# Editing a minibinder against an HD domain-containing protein

The target was an HD domain-containing protein from Methylobacteriaceae.

Target sequence: MADVETLRALAHQISAAESFARRAHAGQTDKGGAPYTGHLGRVAARARAHAERLGLGDETAALCAQVGWLHDTVEDTDTTAEDLRAAGFGDAIGPVLALSRPEGPPYLVWIQAIADSGDPVAMIVKLADNEDNLDPSRMLAGGSGRRERYEASAAILRDALDRIGESRDA

Starting binder sequence: MSAYKKRFIRNVEALIEEAEGSMSPEVEARVKRFLENPESFSKEELFVLQAQLYVELGEKRARRASR

The predicted pose of the binder on its target:
Amino acid sequence: MADVETLRALAHQISAAESFARRAHAGQTDKGGAPYTGHLGRVAARARAHAERLGLGDETAALCAQVGWLHDTVEDTDTTAEDLRAAGFGDAIGPVLALSRPEGPPYLVWIQAIADSGDPVAMIVKLADNEDNLDPSRMLAGGSGRRERYEASAAILRDALDRIGESRDA
Amino acid sequence: MSAYKKRFIRNVEALIEEAEGSMSPEVEARVKRFLENPESFSKEELFVLQAQLYVELGEKRARRASR
Repeated sequence: MADVETLRALAHQISAAESFARRAHAGQTDKGGAPYTGHLGRVAARARAHAERLGLGDETAALCAQVGWLHDTVEDTDTTAEDLRAAGFGDAIGPVLALSRPEGPPYLVWIQAIADSGDPVAMIVKLADNEDNLDPSRMLAGGSGRRERYEASAAILRDALDRIGESRDA
Repeated sequence: MSAYKKRFIRNVEALIEEAEGSMSPEVEARVKRFLENPESFSKEELFVLQAQLYVELGEKRARRASR
């Protein structure tokens, strides 16, 4: 169990990631017209909750929150991996780049690669992202017409995370 | 070379930097070939290398977390 000083440092890092994402995505909106950072904040909170539910420890849960805030910065802004490193988010670089969709492979092939990585952080953040996209309020706001894709992605990621949970208990 | 492919190559280079010192021999050999001529890799080859590097990084973090 992390001590109070460690928990404060982790909370500060999450707050720093939020601030970075709000600057990077400034002026961007989702399909319903709301600031895009609302989606990022919900993903960060949901990813943290998944990590906590899976018993992955305070540091991993905090990293999931960080990556939730940062996961679209490289894909959707002019942010580079070097910008993330310089800002103190070195541990987030791998997961953020894994979550930046490559051109070419079908969507579920990309998701399967994330699931096969064995690292829960990218898996959890992508699952949280799928879940936010599937939220009825976002679907009604015209957020996505790709329900089946997100449902299939979530199923793959849940199955992989279940296997990680079993492995850690053994 | 397209702007997209240039960005993909930069992302792979960043993953290589993060994975330094923790790559399996197979991945390390592929990384050496990539660094000699990044433009020779197809988009499919870049995706496979990126996926391999992500596995290496996940293993690196798991080893650190278990200490």

Every structure and outcome here reflects a computed view of the interface, not a laboratory measurement.

## Step 1: L15N

Leu15, in the binder's first helix, rested against target Leu97. Changing it to asparagine was predicted to strongly disfavor complex formation relative to the parent, meaning the best design so far (here, the starting one). The variant could not be placed reliably on the target and was dropped. A polar amide probably made a poor substitute for leucine, whether against Leu97 or within the binder's own fold.

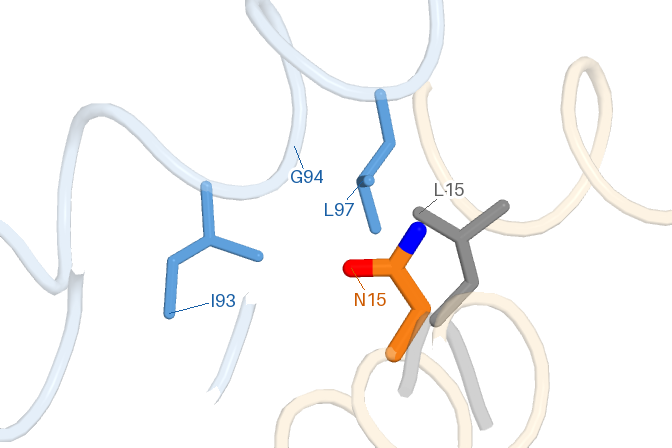
L15N beside target Ile93, Gly94 and Leu97, with the old side chain gray, the new one orange and target residues blue. In every panel, a dashed line is a polar contact in that particular model; some don't hold up in repeat predictions, and the text doesn't count them.

## Step 2: F8R, L15Y, F47E and L57A

In binder helix 1, Phe8 touched target Pro102 and Leu15 touched target Leu97. In helix 3, Phe47 lay against target Pro102, Pro105 and Trp110, while Leu57 grazed target Gly94. With all four replaced, the parent was expected to be the better binder by far, and it stayed. Again, no trustworthy pose emerged. Charged side chains plausibly suited the proline and tryptophan surface poorly, although no single edit could be blamed.

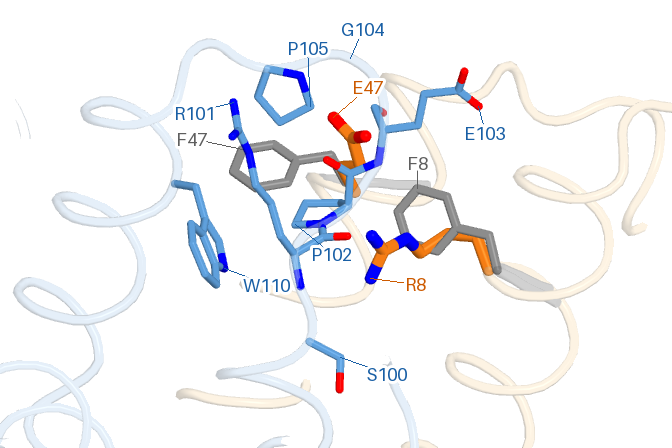
F47E and F8R near target Pro102, Pro105 and Trp110, with the variant overlaid on the parent's pose.

## Step 3: A14M and R64N

Binder Ala14, in helix 1, lightly brushed target Ala81, Arg85 and Leu97, and Arg64, in helix 3, formed a salt bridge with target Asp91. The predicted effect of these edits on binding was a large reduction, so neither was kept.

Met14 settled against target Ala81, and binder Arg10 paired with target Glu82, but Asn64 held no lasting contact. Binder Tyr54 also left target Pro95, and binder Arg61 left target Leu63. The lost salt bridge, the extra bulk at position 14, or both may have loosened helix 3.

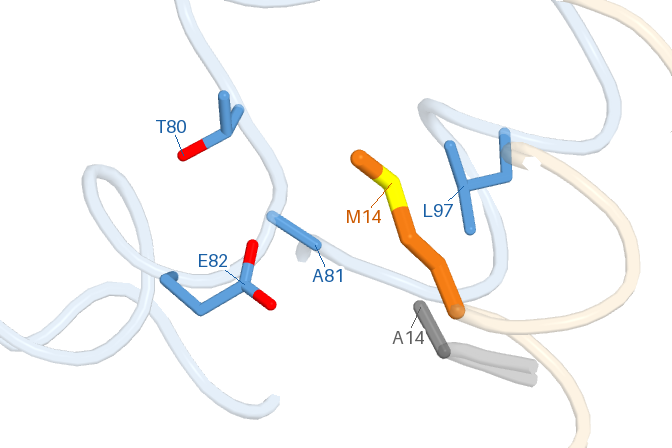
A14M among target Thr80, Ala81, Glu82 and Leu97.

## Step 4: Y54H

Tyr54, in binder helix 3, sat among target Gly94, Pro95, Ala98, Ser117, Asp119 and Ala122, hydrogen-bonding to the Ala122 backbone. Y54H was predicted to favor complex formation, and this variant became the parent.

His54 touched target Leu97 and Ala98. A smaller polar ring may have fitted more comfortably, though the reduced contact did not itself explain the gain.

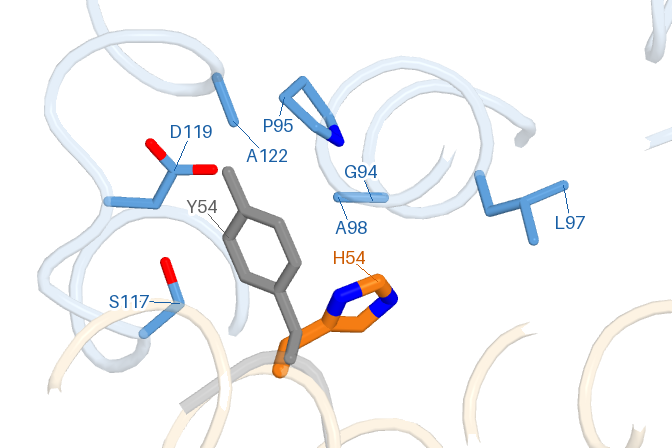
Y54H with target Gly94, Leu97, Ala98, Asp119 and Ala122.

## Step 5: S22G and K43D

Binder Ser22 lay in a loop with no persistent target contact, while Lys43, in helix 3, made a salt bridge with target Glu103. With both edits made, the parent was expected to be outperformed, so both were carried forward.

Neither new residue engaged the target consistently. The contacts did not explain this result, which came despite the loss of a salt bridge.

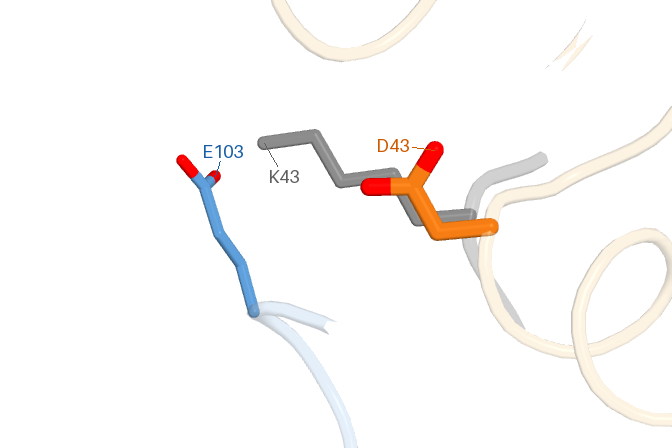
K43D and target Glu103.

## Step 6: H54L

In the updated parent, binder His54 touched target Gly94, Ala98 and Asp119 and hydrogen-bonded to Asp119. The computed effect of H54L on binding was a large reduction, and histidine stayed.

Leu54 retained only target Ala98. Binder Gln50 lost its hydrogen bond to the backbone of target Leu97, and contacts with target Arg85 thinned, although binder Phe8 and Phe47 gained packing. Tyrosine and histidine both offer a flat ring that can hydrogen-bond, which this site seemed to prefer to a purely hydrophobic chain.

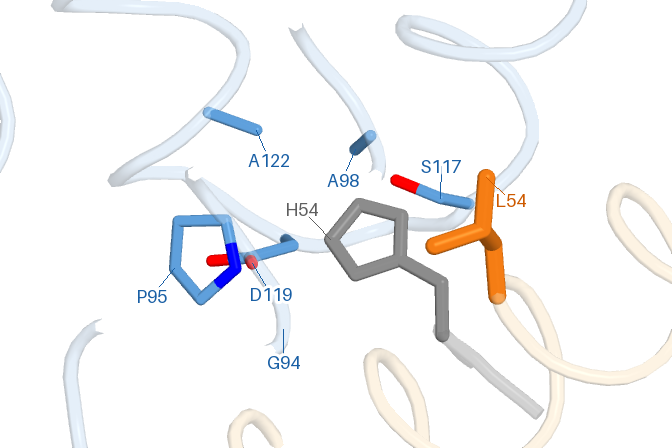
H54L near target Gly94, Ala98 and Asp119.

## Step 7: E17Q

Glu17, in binder helix 1, lay along target Arg85 and formed a salt bridge with it. E17Q was predicted to leave complex formation about the same, so the parent was retained.

Gln17 still lay against Arg85, without the charge pairing. Because glutamine has nearly the shape of glutamate, this suggested that the charge itself mattered little.

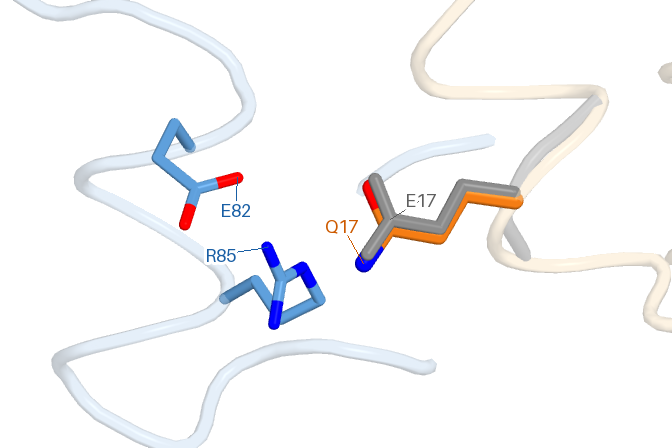
E17Q beside target Glu82 and Arg85.

## Step 8: Y4S and G58V

Tyr4, in binder helix 1, contacted target Pro102 and Glu103 and hydrogen-bonded to the Glu103 backbone. Binder Gly58, in helix 3, had no regular target partner. With these edits, the parent was expected to be roughly matched, and it stayed.

Ser4 touched and hydrogen-bonded to target Glu103, and Val58 reached target Gly118 and Asp119. Elsewhere, packing grew around target Pro102 and Val109, while hydrogen bonds to target Arg85 and Leu97 disappeared. Each edit may have been neutral, or their effects may have cancelled.

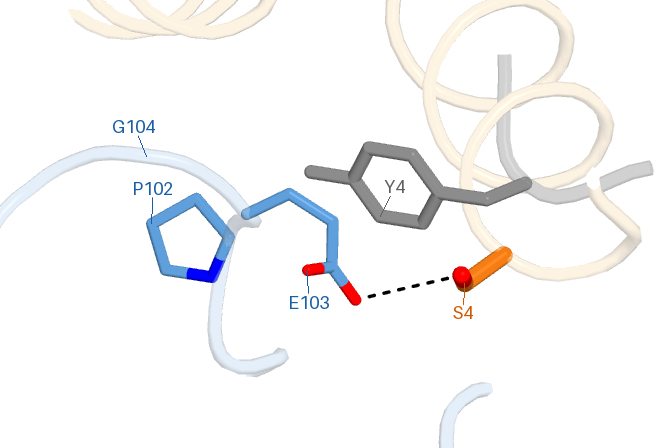
Y4S next to target Pro102, Glu103 and Gly104.

## Step 9: Y4R, R10Q, E17I and R61A

In binder helix 1, Tyr4 met target Pro102 and Glu103, Arg10 skimmed target Thr80, and Glu17 paired with target Arg85. In helix 3, Arg61 touched target Leu63 and formed a salt bridge with target Asp119. The modelled effect on binding was a reduction, and the set was discarded.

The binder shifted position. Arg4 gained a salt bridge with target Glu103, but Gln10 and Ile17 held no stable contacts and Ala61 scarcely reached Asp119. The losses may together have outweighed the new charge pair.

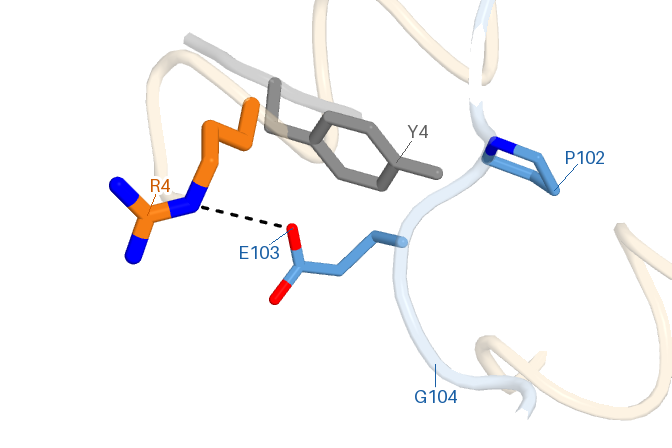
Y4R with target Pro102, Glu103 and Gly104.

## Step 10: V55I and R61K

Both edits fell in binder helix 3, where Val55 touched target Ser117 and Arg61 spanned target Leu63 and Asp119. Together they were predicted to disfavor complex formation and were not kept.

Ile55 still met Ser117, while Lys61 traded arginine's contacts for a hydrogen bond to the backbone of target Asp91. Keeping the charge thus did not preserve the salt bridge. That trade or isoleucine's added bulk could have caused the decline.

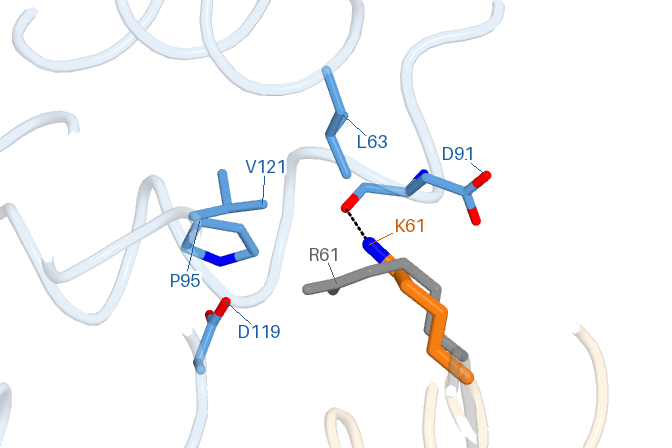
R61K among target Leu63, Asp91 and Asp119.

## Step 11: Y4S and R64E

Binder Tyr4 lay on the target loop at Pro102 and Glu103, and binder Arg64 paired with target Asp91. After these edits, the parent was expected to remain the better binder, so it stayed.

Ser4 again hydrogen-bonded to Glu103, Glu64 found no lasting partner, and binder Glu17 lost target Arg85. Since Y4S had been tolerated in step 8, suspicion fell on placing a negative charge near Asp91. However, G58V could have masked a cost of serine in that earlier step.

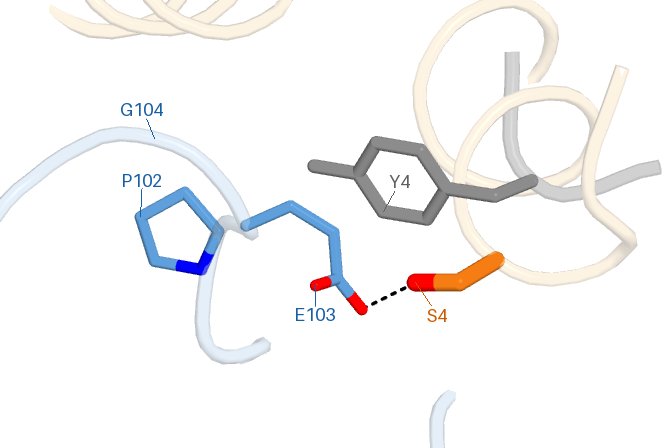
Y4S alongside target Pro102, Glu103 and Gly104.

## Step 12: L15I, E17Q, H54L and R61H

Binder Leu15 and Glu17 met target Leu97 and Arg85, respectively. Binder His54 hydrogen-bonded to target Asp119, which also formed a salt bridge with binder Arg61. The predicted effect of replacing all four was a large reduction in binding, and none was kept.

Ile15 and Gln17 kept their neighbours, and Leu54 touched target Gly94 and Ala98. His61 contacted target Leu63, Pro95 and Asp119, with a hydrogen bond to Asp119. H54L had been very costly alone and could account for the result, with the new bond from position 61 apparently unable to compensate.

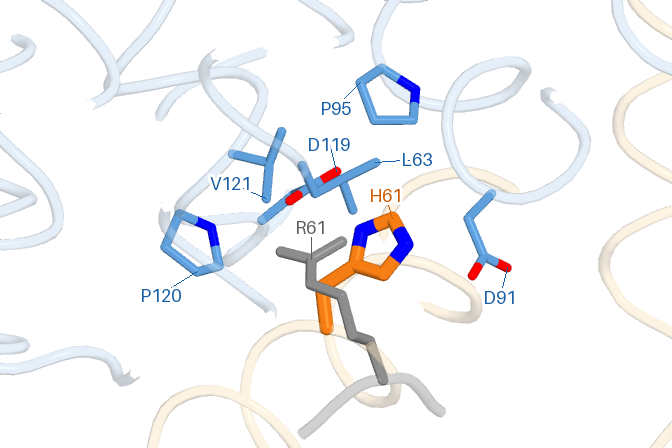
R61H near target Leu63, Pro95 and Asp119, with the parent overlaid on the variant's pose.

## Step 13: E17L and R64L

Binder Glu17 and Arg64 formed salt bridges with target Arg85 and Asp91, respectively. Changing both to leucine was predicted to disfavor complex formation, and the parent stood.

Neither leucine stayed in contact with the target. Step 7 had suggested that the charge at position 17 was dispensable, so the likelier costs were the Asp91 salt bridge or the packing against Arg85 that glutamine had preserved.

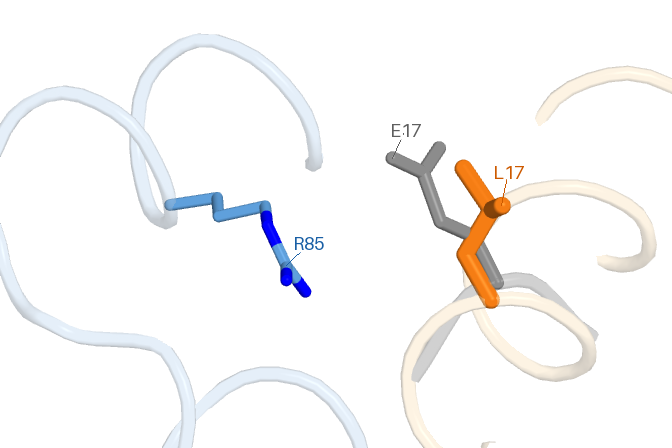
E17L and target Arg85.

## Step 14: A14S and Q50M

The backbone of binder Ala14 hydrogen-bonded to target Arg85, and Gln50, in binder helix 3, hydrogen-bonded to the backbone of target Leu97. With both changed, the parent was expected to be much the better binder and was retained.

The variant's placement was too uncertain to read contacts from. Methionine cannot donate glutamine's hydrogen bond, and serine tends to stabilize helices less than alanine, so either edit could have contributed.

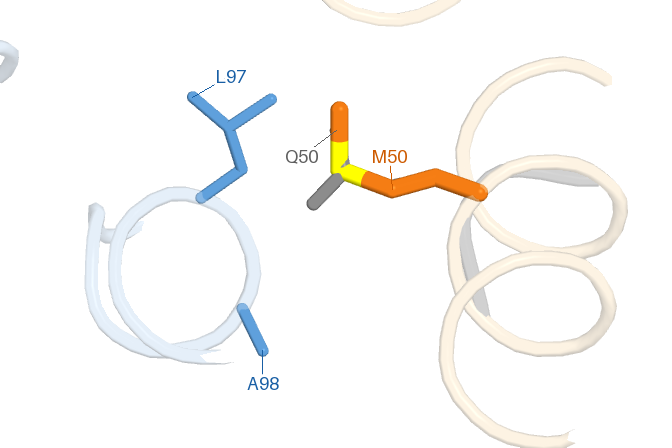
Q50M beside target Leu97 and Ala98, with the variant superimposed on the parent's pose.

## Step 15: R7M, E18L, G58V and R61K

In the parent, binder Arg7 (helix 1) and Gly58 (helix 3) had no consistent target contacts. Binder Glu18, in helix 1, paired with target Arg85 and touched target Ile93, while binder Arg61 met target Leu63 and Asp119. The computed effect on binding was an improvement, and all four edits entered the parent.

In a shifted pose, Met7 reached target Val74, Leu18 lay against target Ile93, and Val58 covered target Gly118 and Asp119, while Lys61 only brushed Leu63. Binder Tyr4 now hydrogen-bonded to target Glu75 and the backbone of target Arg101. Hydrophobic packing may have more than repaid the lost salt bridges. G58V and R61K had each appeared before without a gain, which pointed toward the helix 1 edits or the combination without isolating either.

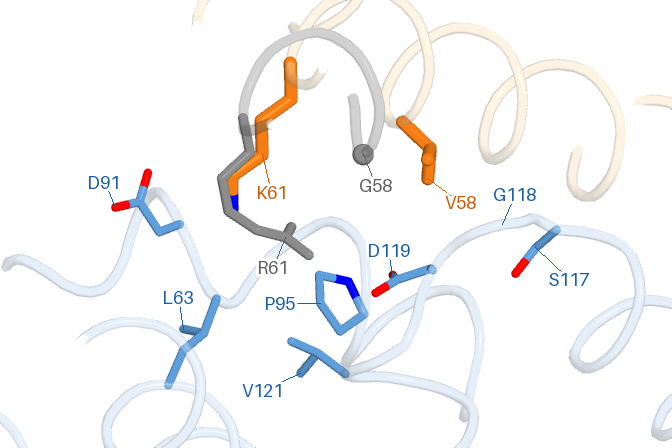
R61K and G58V near target Leu63, Gly118 and Asp119.

## Step 16: D43T and F47I

In binder helix 3, Asp43 touched target Glu103 despite their like charges, and Phe47 nestled among target Pro102, Pro105, Val109, Trp110 and Ala113. The edits were predicted to strongly disfavor complex formation and were dropped.

The pose moved, Thr43 had no stable partner, and Ile47 kept only Pro102. Binder Tyr4 left target Glu75 and regained its bond to the Glu103 backbone. Losing the broad aromatic ring probably outweighed any relief of charge repulsion, though the edits were not tested separately.

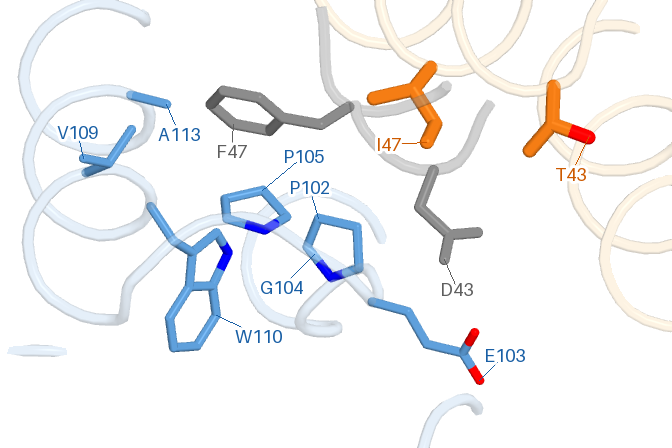
F47I and D43T with target Pro102, Glu103, Pro105, Val109, Trp110 and Ala113.

## The resulting design

The best design came from step 15 and was predicted to bind far better than the start. It carried R7M, E18L, S22G, K43D, Y54H, G58V and R61K.

Final binder sequence: MSAYKKMFIRNVEALIELAEGGMSPEVEARVKRFLENPESFSDEELFVLQAQLHVELVEKKARRASR

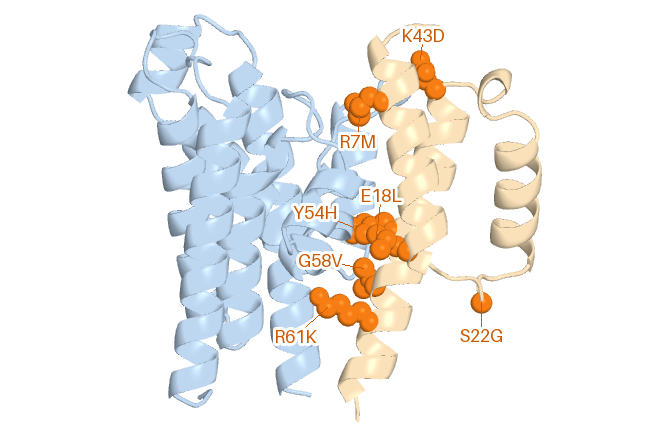
The whole final complex, with the target pale blue, the binder pale orange and side chains that differ from the start as orange spheres.

## What this target wants from a binder

Along binder helix 1, the predictions favored a largely hydrophobic face: Met7 on target Val74, Phe8 on target Pro102, Leu15 (alongside Asn11) on target Leu97, and Leu18 on target Ile93. Of these positions, only 15 was tested alone. Binder Tyr4 added hydrogen bonds, although serine was tolerated there in one combination.

Along helix 3, they favored an aromatic ring at position 47 against the target's proline and tryptophan patch, and a compact, hydrogen-bonding ring at position 54 near target Asp119. Histidine there had the cleanest support, outranking both tyrosine and leucine in single edits. Binder Val55 and Val58 supplied small hydrophobic contacts with target Ser117 through Asp119.

The predictions disfavored asparagine at binder position 15 and leucine at 54. Every variant that replaced binder Ala14, Phe47, Gln50 or Arg64 also fared worse, although always alongside other edits, so these were best left alone. Salt bridges were an uneven guide: those from binder positions 17, 18, 43 and 61 could be given up in designs predicted to bind as well as or better than their parents.